# Substitutions in an antibody Fv against a WSD1-like protein

The starting design is an antibody Fv modelled against helices and strands of an O-acyltransferase WSD1-like N-terminal domain-containing protein from Actinomycetota.

Target: MPAERLTALDASFLYLEKPGVHMHVAGLSIFGPREDGTHLTYDDVERVVEARLRLAPRLRRKLLAVPGNISRPVWVDDDRFDLDFHLRRASVPSPGGRFELERAAGRVLSRPLDRTKPLWELYVFEDLAEDRTAVLLKLHHAMADGIGG

Starting design: VH: DVQLQESGPSLVKPSQTLSLTCSVTGDSIADNQNSWIRKFPGNRLEYMGYVDEDGLLNYNPSLKSRISITRDTSKNQYYLDLNSVTTEDTATYYCANLQKDYWGQGTLVTVSA VL: DIVLTQSPATLSVTPGNSVSLSCRASQSVIDHLHWYQQKSHESPRLLIKAASTLMSGIPSRFSGSGSGTDFTLSINSVETEDFGMYFCQQDRKTPYTFGGGTKLEIK

Predicted complex (target, then binder):
Amino acid sequence: MPAERLTALDASFLYLEKPGVHMHVAGLSIFGPREDGTHLTYDDVERVVEARLRLAPRLRRKLLAVPGNISRPVWVDDDRFDLDFHLRRASVPSPGGRFELERAAGRVLSRPLDRTKPLWELYVFEDLAEDRTAVLLKLHHAMADGIGG
Amino acid sequence: DVQLQESGPSLVKPSQTLSLTCSVTGDSIADNQNSWIRKFPGNRLEYMGYVDEDGLLNYNPSLKSRISITRDTSKNQYYLDLNSVTTEDTATYYCANLQKDYWGQGTLVTVSA
Amino acid sequence: DIVLTQSPATLSVTPGNSVSLSCRASQSVIDHLHWYQQKSHESPRLLIKAASTLMSGIPSRFSGSGSGTDFTLSINSVETEDFGMYFCQQDRKTPYTFGGGTKLEIK
Repeated sequence: MPAERLTALDASFLYLEKPGVHMHVAGLSIFGPREDGTHLTYDDVERVVEARLRLAPRLRRKLLAVPGNISRPVWVDDDRFDLDFHLRRASVPSPGGRFELERAAGRVLSRPLDRTKPLWELYVFEDLAEDRTAVLLKLHHAMADGIGG
Repeated sequence: DVQLQESGPSLVKPSQTLSLTCSVTGDSIADNQNSWIRKFPGNRLEYMGYVDEDGLLNYNPSLKSRISITRDTSKNQYYLDLNSVTTEDTATYYCANLQKDYWGQGTLVTVSA
Repeated sequence: DIVLTQSPATLSVTPGNSVSLSCRASQSVIDHLHWYQQKSHESPRLLIKAASTLMSGIPSRFSGSGSGTDFTLSINSVETEDFGMYFCQQDRKTPYTFGGGTKLEIK
């Protein structure tokens, strides 16, 4: 199951249209039920993310502006990192089909990331139509473009 | 100053839908996580759910089949519907913003035949 | 769900004495544990945020400590206006949950 969940996240890239004024990169992955009738849950995603945070320390780093803007911002560790801020459980309005999911994703993507925190958010949409789960990654372009680290 | 005010019926019959409104002044519900909380007789508090700044929902799983939270940002109001109520739903209902510590005064709703 | 267990359920105290109220979480909430006071016929009021941060306007006789699963609210020299219900609340994971409460009453 862990390998299958990782493969589904990687293989099911669905890029939403970027918001017009924001420097976000997004990926929406939609999962159906597994062979045994179970489905991807928030708890499943949380376990994967917790395991991966150790391997990707930049996900716990934030930008710190240099006073007076005399140089580029620097990446520093977020001593107050809170996974619950970044990994969010959500529902969309009934019936939870593609239209409702795309509207919810659009609203999420149009809201700027909080610059005082690591520049990503991950949403788990449970209870979608046809017993599906969706995962939406919202990531600032600066973090996605491989800021060294 | 921020004020939250609950309104709606104080008596609801079993099997009906309990419907409440939270009217907010002094802050925008479009910028906040907007919660409903209830207090049962015997002083037990239950977090019911919220609608956030993006219109996303988060419901207590114990209520998920019966609860609906919606909002109207043009009126700066958000709403609670709880379907198929029983006498165990008798409680004081609060709207609240837990992040900023704003609470309504609470409204007692009694479910009785 | 994260269960918060408060003890004691009722605490009788003579004004002027000090008390401690306990809140235990069924799994770690780190420091995402908050303390509320609710007096009769009033809405809850936040006393302590994030385990130990005293809210503005709350008397310094209130303090909070703990992390992980075990948390304490302390009241030094209880005053008559302190009687009422005290709840702990966690927002580490949804659904957010409250403890069962401790009633502080005059002895």

Binder residues are marked HC (heavy chain) or LC (light chain), and unmarked residues are the target's. Numbering is sequential along each chain. All structures and binding changes are computed, not measured.

HC Leu56 nestles among Ala90, Val108, Tyr123 and Phe125, while HC Leu57 hydrogen-bonds to Ser91, backbone to backbone. Salt bridges join HC Asp54 to Arg111, HC Lys64 to Asp127, LC Arg92 to Asp84 and LC Lys93 to Glu46. Each variant is compared with its parent, the best design so far, and only improvements carry forward.

## Valine in place of HC Leu56

What does a shorter side chain do here?

Prediction: Affinity is expected to be much lower. The variant cannot be placed reliably, but valine probably falls short of the hydrophobic patch that leucine reaches.

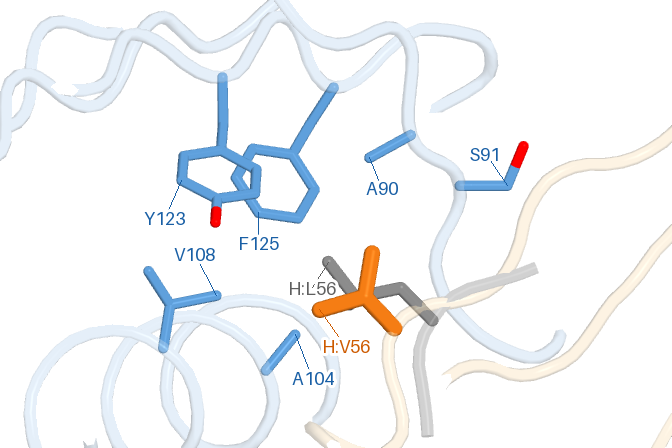
Valine (orange) in place of HC Leu56 (gray), with target residues including Ala90, Val108 and Phe125 in blue. The close-ups each come from a single predicted structure, whose polar contacts are dashed; the discussion ignores those that don't recur across predictions.

## Phenylalanine in place of HC Leu56

How does an aromatic ring fare?

Prediction: This is expected to be a far weaker binder, again without a dependable pose. Since both smaller and larger replacements lose, the patch seems to select for leucine's shape.

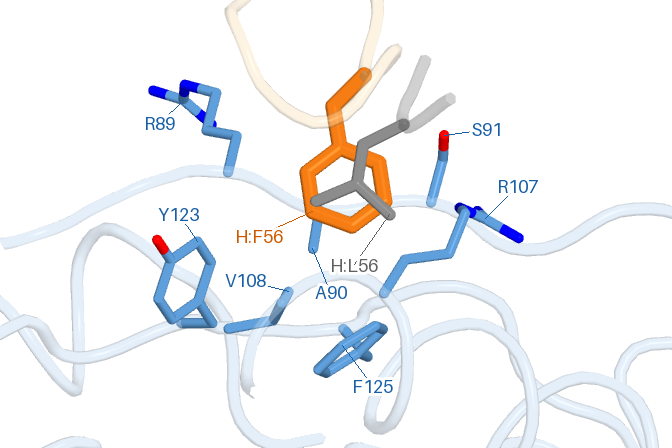
Phenylalanine in place of HC Leu56, with Val108, Tyr123 and Phe125.

## Glutamine in place of LC Thr94

Does a longer polar side chain matter?

Prediction: Modelled affinity is about the same. Either residue only grazes Arg89, and LC Arg92 loses its packing against Asp84 at no evident cost.

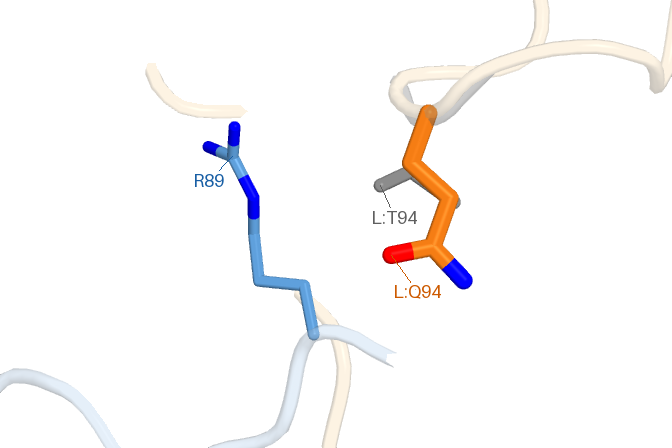
Glutamine in place of LC Thr94, with Arg89.

## Alanine in place of HC Leu57, histidine in place of LC Arg92

What follows from shrinking both residues?

Prediction: The modelled interface improves, making this the parent. Alanine keeps the backbone bond to Ser91, but histidine gives up the Asp84 salt bridge and HC Leu56 loses some packing. New contacts may outweigh those losses: HC Glu53 pairs with Arg88, HC Tyr59 meets Ser91 and LC Lys93 rests against Glu46. Neither substitution can be credited alone.

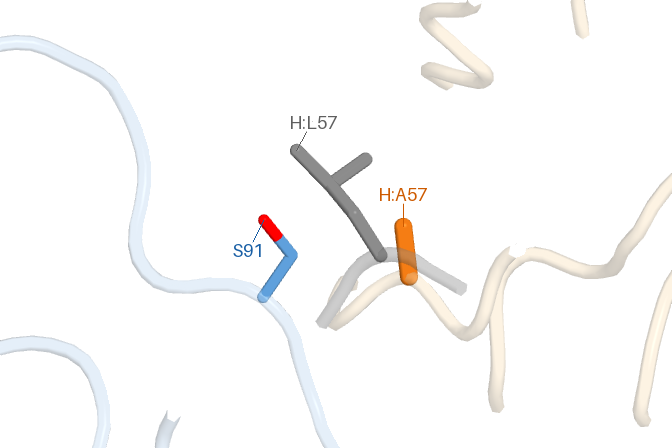
Alanine in place of HC Leu57, with Ser91.

## Glutamate in place of HC Asp54

What happens when the acid lengthens?

Prediction: Computed affinity is far lower, and no trustworthy pose emerges. Aspartate lies against Arg107 and salt-bridges Arg111, a fit that may leave no room for another methylene.

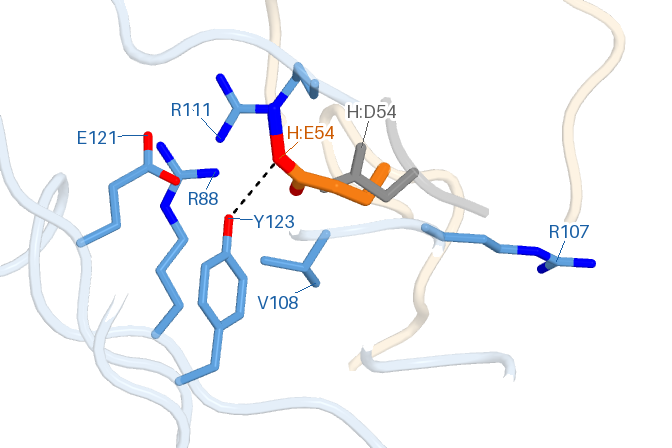
Glutamate in place of HC Asp54, with Arg107 and Arg111.

## Arginine in place of LC Lys93

Does the kind of positive charge matter?

Prediction: The modelled interface holds level, so lysine stays. Arginine keeps the Glu46 salt bridge and trades Asp43 for Glu50, apparently an even exchange.

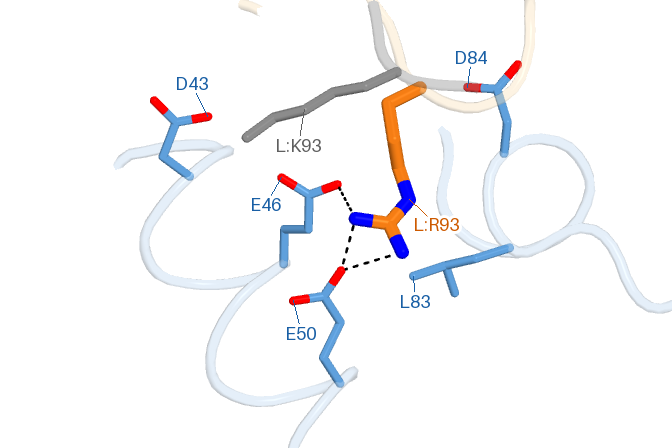
Arginine in place of LC Lys93, with Asp43, Glu46 and Glu50.

## Serine in place of HC Asp52

What does removing this charge do?

Prediction: It is expected to hurt. Aspartate only brushes Arg88 and Tyr123, while serine makes no lasting contact. HC Asp54 loses its packing against Arg107 and positive HC Arg71 approaches that arginine, suggesting that HC Asp52 helps position the loop.

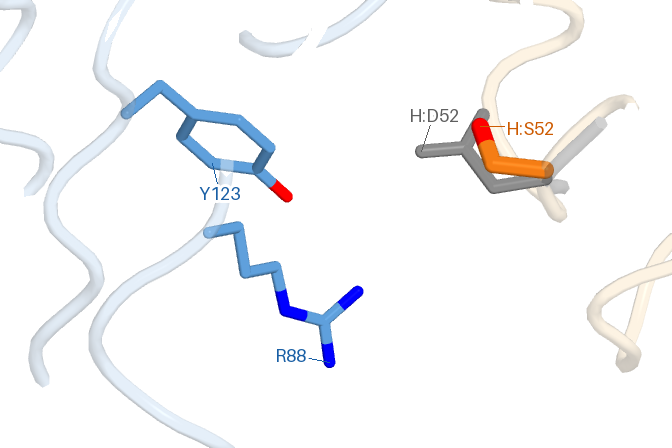
Serine in place of HC Asp52, with Arg88 and Tyr123.

## Leucine in place of HC Glu53, arginine in place of LC Lys93, glutamine in place of LC Thr94

How do these combine?

Prediction: The modelled interface deteriorates. Leucine still touches Arg111, but the Arg88 salt bridge passes to HC Asp52. Arginine again swaps Asp43 for Glu50, glutamine leans on Arg89, and LC Tyr96 loses packing against Asp84. The LC substitutions are neutral singly in earlier variants, which casts suspicion on leucine without isolating it.

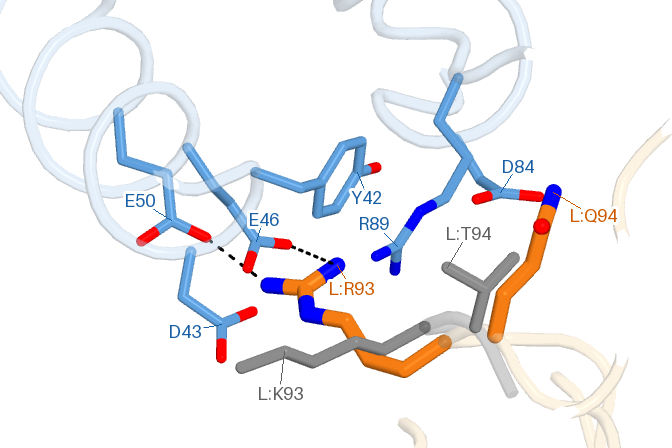
Arginine in place of LC Lys93 and glutamine in place of LC Thr94, with Glu46, Glu50 and Arg89.

## Leucine in place of HC Ala57, phenylalanine in place of both LC Thr94 and LC Tyr96

What comes of added hydrophobicity?

Prediction: A weaker binder is expected. Leucine adds packing against Ser91, but neither phenylalanine engages the target steadily, and the pose shifts. Losing tyrosine's hydrogen bond to Asp84 and the bridge from HC Glu53 to Arg88 may contribute.

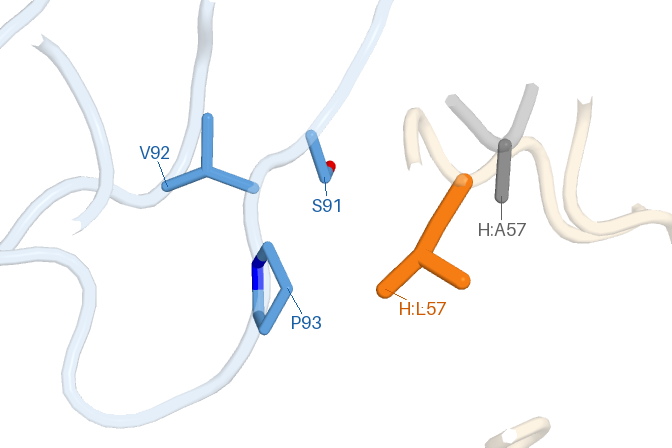
Leucine in place of HC Ala57, with Ser91, Val92 and Pro93.

## Aspartate in place of HC Gly55, histidine in place of LC Tyr96

How does this polar pair compare?

Prediction: Modelled affinity is lower. Aspartate salt-bridges Arg107, which glycine merely skims, and histidine preserves the Asp84 contacts. The cost may lie in losing glycine's backbone freedom, or in LC Asp91 nearing the like-charged Asp82.

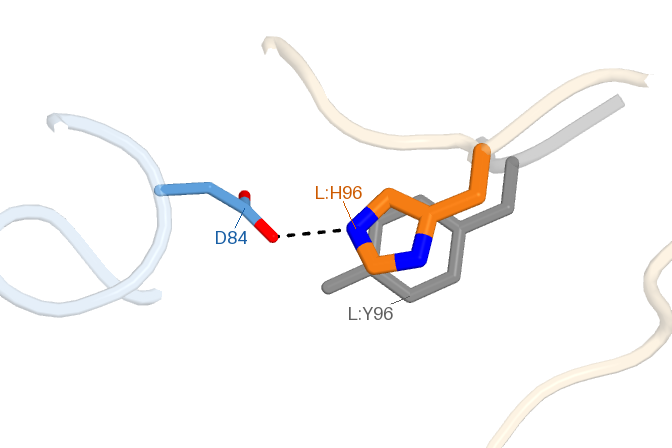
Histidine in place of LC Tyr96, with Asp84.

## Leucine in place of HC Gly55

What about a nonpolar side chain here?

Prediction: The substitution is expected to hurt. Leucine settles against Arg107, while HC Glu53 switches from Arg88 to Arg111 and HC Leu56 shifts within its patch. The loop may prefer a conformation that glycine adopts more easily.

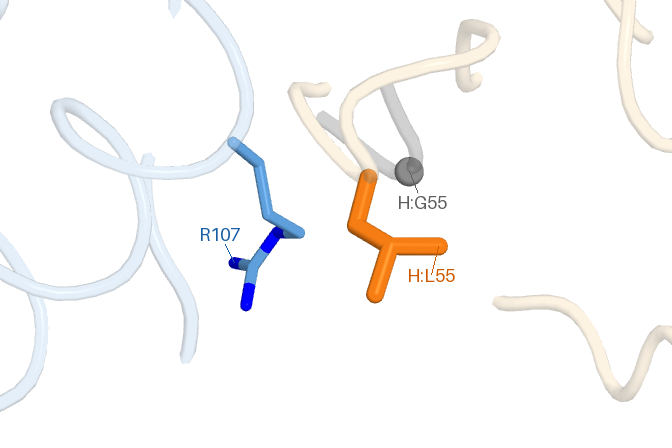
Leucine in place of HC Gly55, with Arg107.

## Lysine in place of LC Pro95

What if a flexible, charged residue replaces proline?

Prediction: This is expected to be a stronger binder and becomes the parent. Proline has no stable contact, whereas lysine lies along Arg89 despite their like charges. HC Gly55 gains a backbone hydrogen bond with Arg107, LC His32 packs against Asp84 and LC Lys93 against Tyr42, though HC Asn58 and LC Tyr96 lose hydrogen bonds. A more pliable loop may permit this resettling.

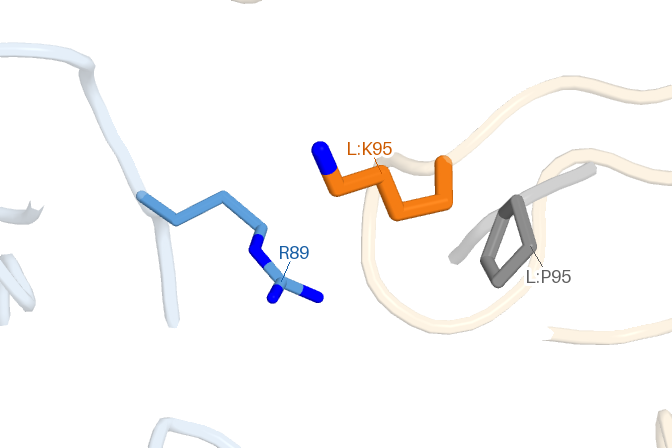
Lysine in place of LC Pro95, with Arg89.

## Arginine in place of both LC His92 and LC Lys93, leucine in place of LC Lys95

How does redistributing the loop's charge play out?

Prediction: Computed affinity is lower. LC Arg92 trades histidine's Asp84 hydrogen bond for bridges to Glu46 and Glu50. LC Arg93 keeps its salt bridges but loses packing and backbone bonds, and leucine lets go of Arg89. Extra ion pairs apparently cannot replace close fit.

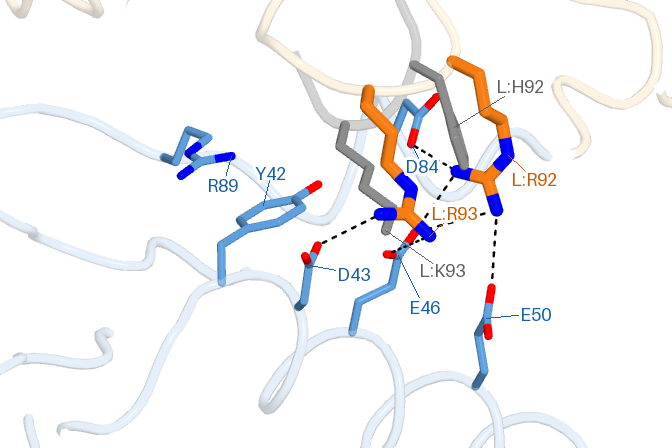
Arginine in place of LC His92 and LC Lys93, with Asp43, Glu46, Glu50 and Asp84.

## Arginine in place of LC Lys93, alongside LC Lys95

How does this substitution fare alone in the current parent?

Prediction: Expected affinity is essentially unchanged, and the parent stays. Arginine reproduces lysine's contacts with Tyr42, Asp43, Glu46 and Asp84, though the backbone bond to Arg89 goes, as does that between HC Gly55 and Arg107.

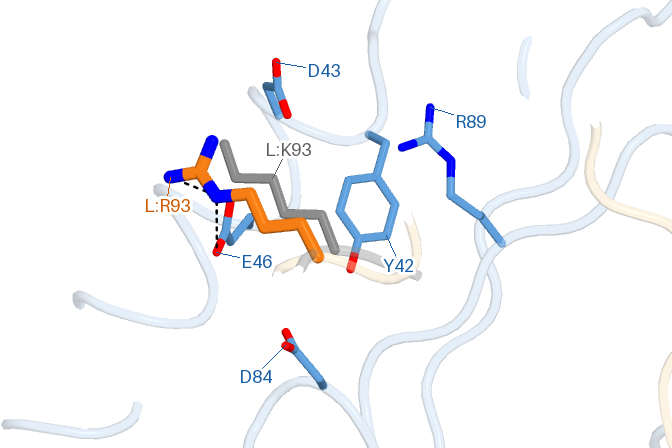
Arginine in place of LC Lys93, with Tyr42, Asp43 and Glu46.

## Glutamine in place of HC Glu53, leucine in place of HC Ala57, tyrosine in place of LC His32

What results from less charge and more bulk?

Prediction: The modelled interface improves, and all three carry forward. Glutamine loses the Arg88 salt bridge but stays against Arg111. Leucine keeps the backbone bond and adds packing against Ser91 and Pro93. Tyrosine covers Asp82 and Asp84, moving the hydrogen bond from Asp84 to Asp82. HC Leu56 also regains Val108, Tyr123 and Phe125, so broader packing may explain the joint gain.

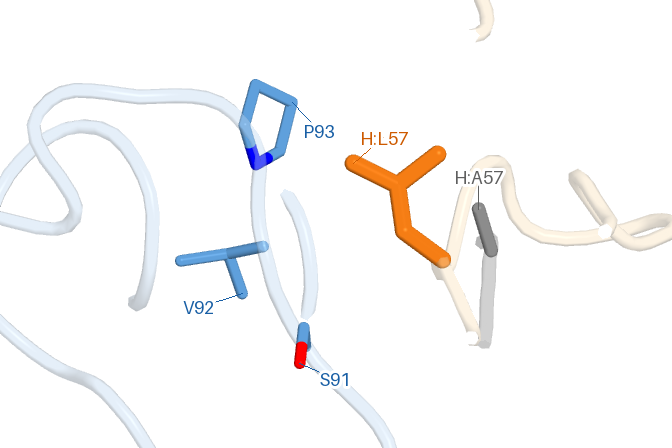
Leucine in place of HC Ala57, with Ser91 and Pro93.

## Histidine in place of HC Asp54, alanine in place of HC Gly55

What do these neighboring substitutions do?

Prediction: The modelled interface deteriorates. Histidine touches Val108 and Arg111 without aspartate's salt bridge, and alanine meets Arg107. A new bridge from HC Asp31 to Arg111 seems insufficient to offset the lost acid, the lost glycine or both.

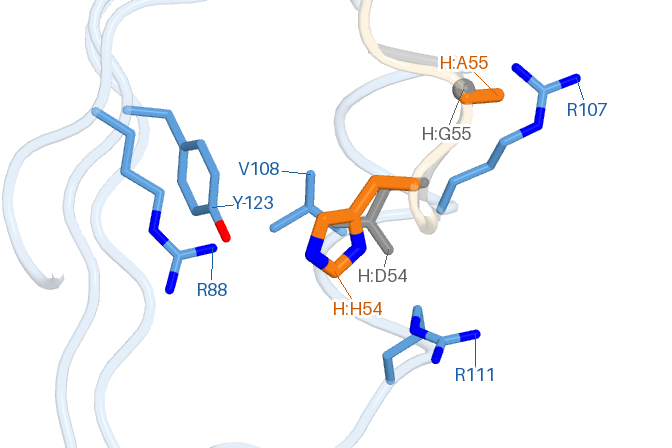
Histidine in place of HC Asp54 and alanine in place of HC Gly55, with Arg107, Val108 and Arg111.

## The best design and what the predictions favor

The best design carries HC Gln53, LC Tyr32, LC His92 and LC Lys95, with HC Leu57 restored. Its predicted affinity is much higher than the starting design's, and its interface is modelled with confidence.

Final design: VH: DVQLQESGPSLVKPSQTLSLTCSVTGDSIADNQNSWIRKFPGNRLEYMGYVDQDGLLNYNPSLKSRISITRDTSKNQYYLDLNSVTTEDTATYYCANLQKDYWGQGTLVTVSA VL: DIVLTQSPATLSVTPGNSVSLSCRASQSVIDYLHWYQQKSHESPRLLIKAASTLMSGIPSRFSGSGSGTDFTLSINSVETEDFGMYFCQQDHKTKYTFGGGTKLEIK

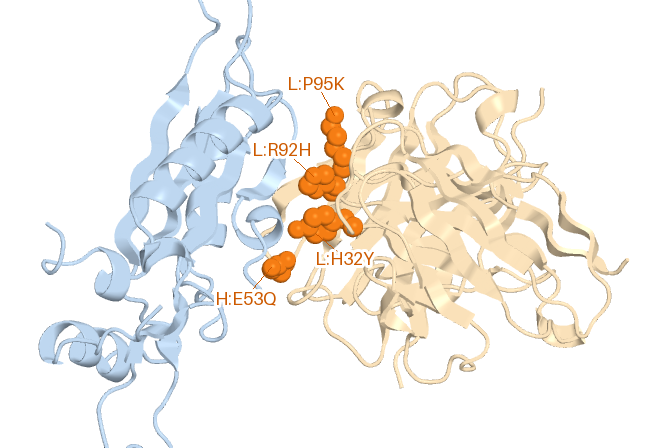
The final complex, with the target pale blue, the binder pale orange and side chains that differ from the start as orange spheres.

On the heavy chain, the predictions favor HC Leu56 in the hydrophobic patch, the short acid HC Asp54 at Arg111, and HC Asp52 and HC Gly55 in apparent support. HC position 57 bonds to Ser91 through its backbone as either leucine or alanine.

On the light chain, they favor lysine or arginine at LC position 93, facing the acids around Glu46, and lysine over proline at LC position 95. Hydrogen-bonding rings near Asp82 and Asp84 feature in improved variants, though always alongside other substitutions.

The predictions argue against resizing HC Leu56 or HC Asp54, giving HC Gly55 a side chain, and adding salt bridges at the expense of packing and backbone hydrogen bonds.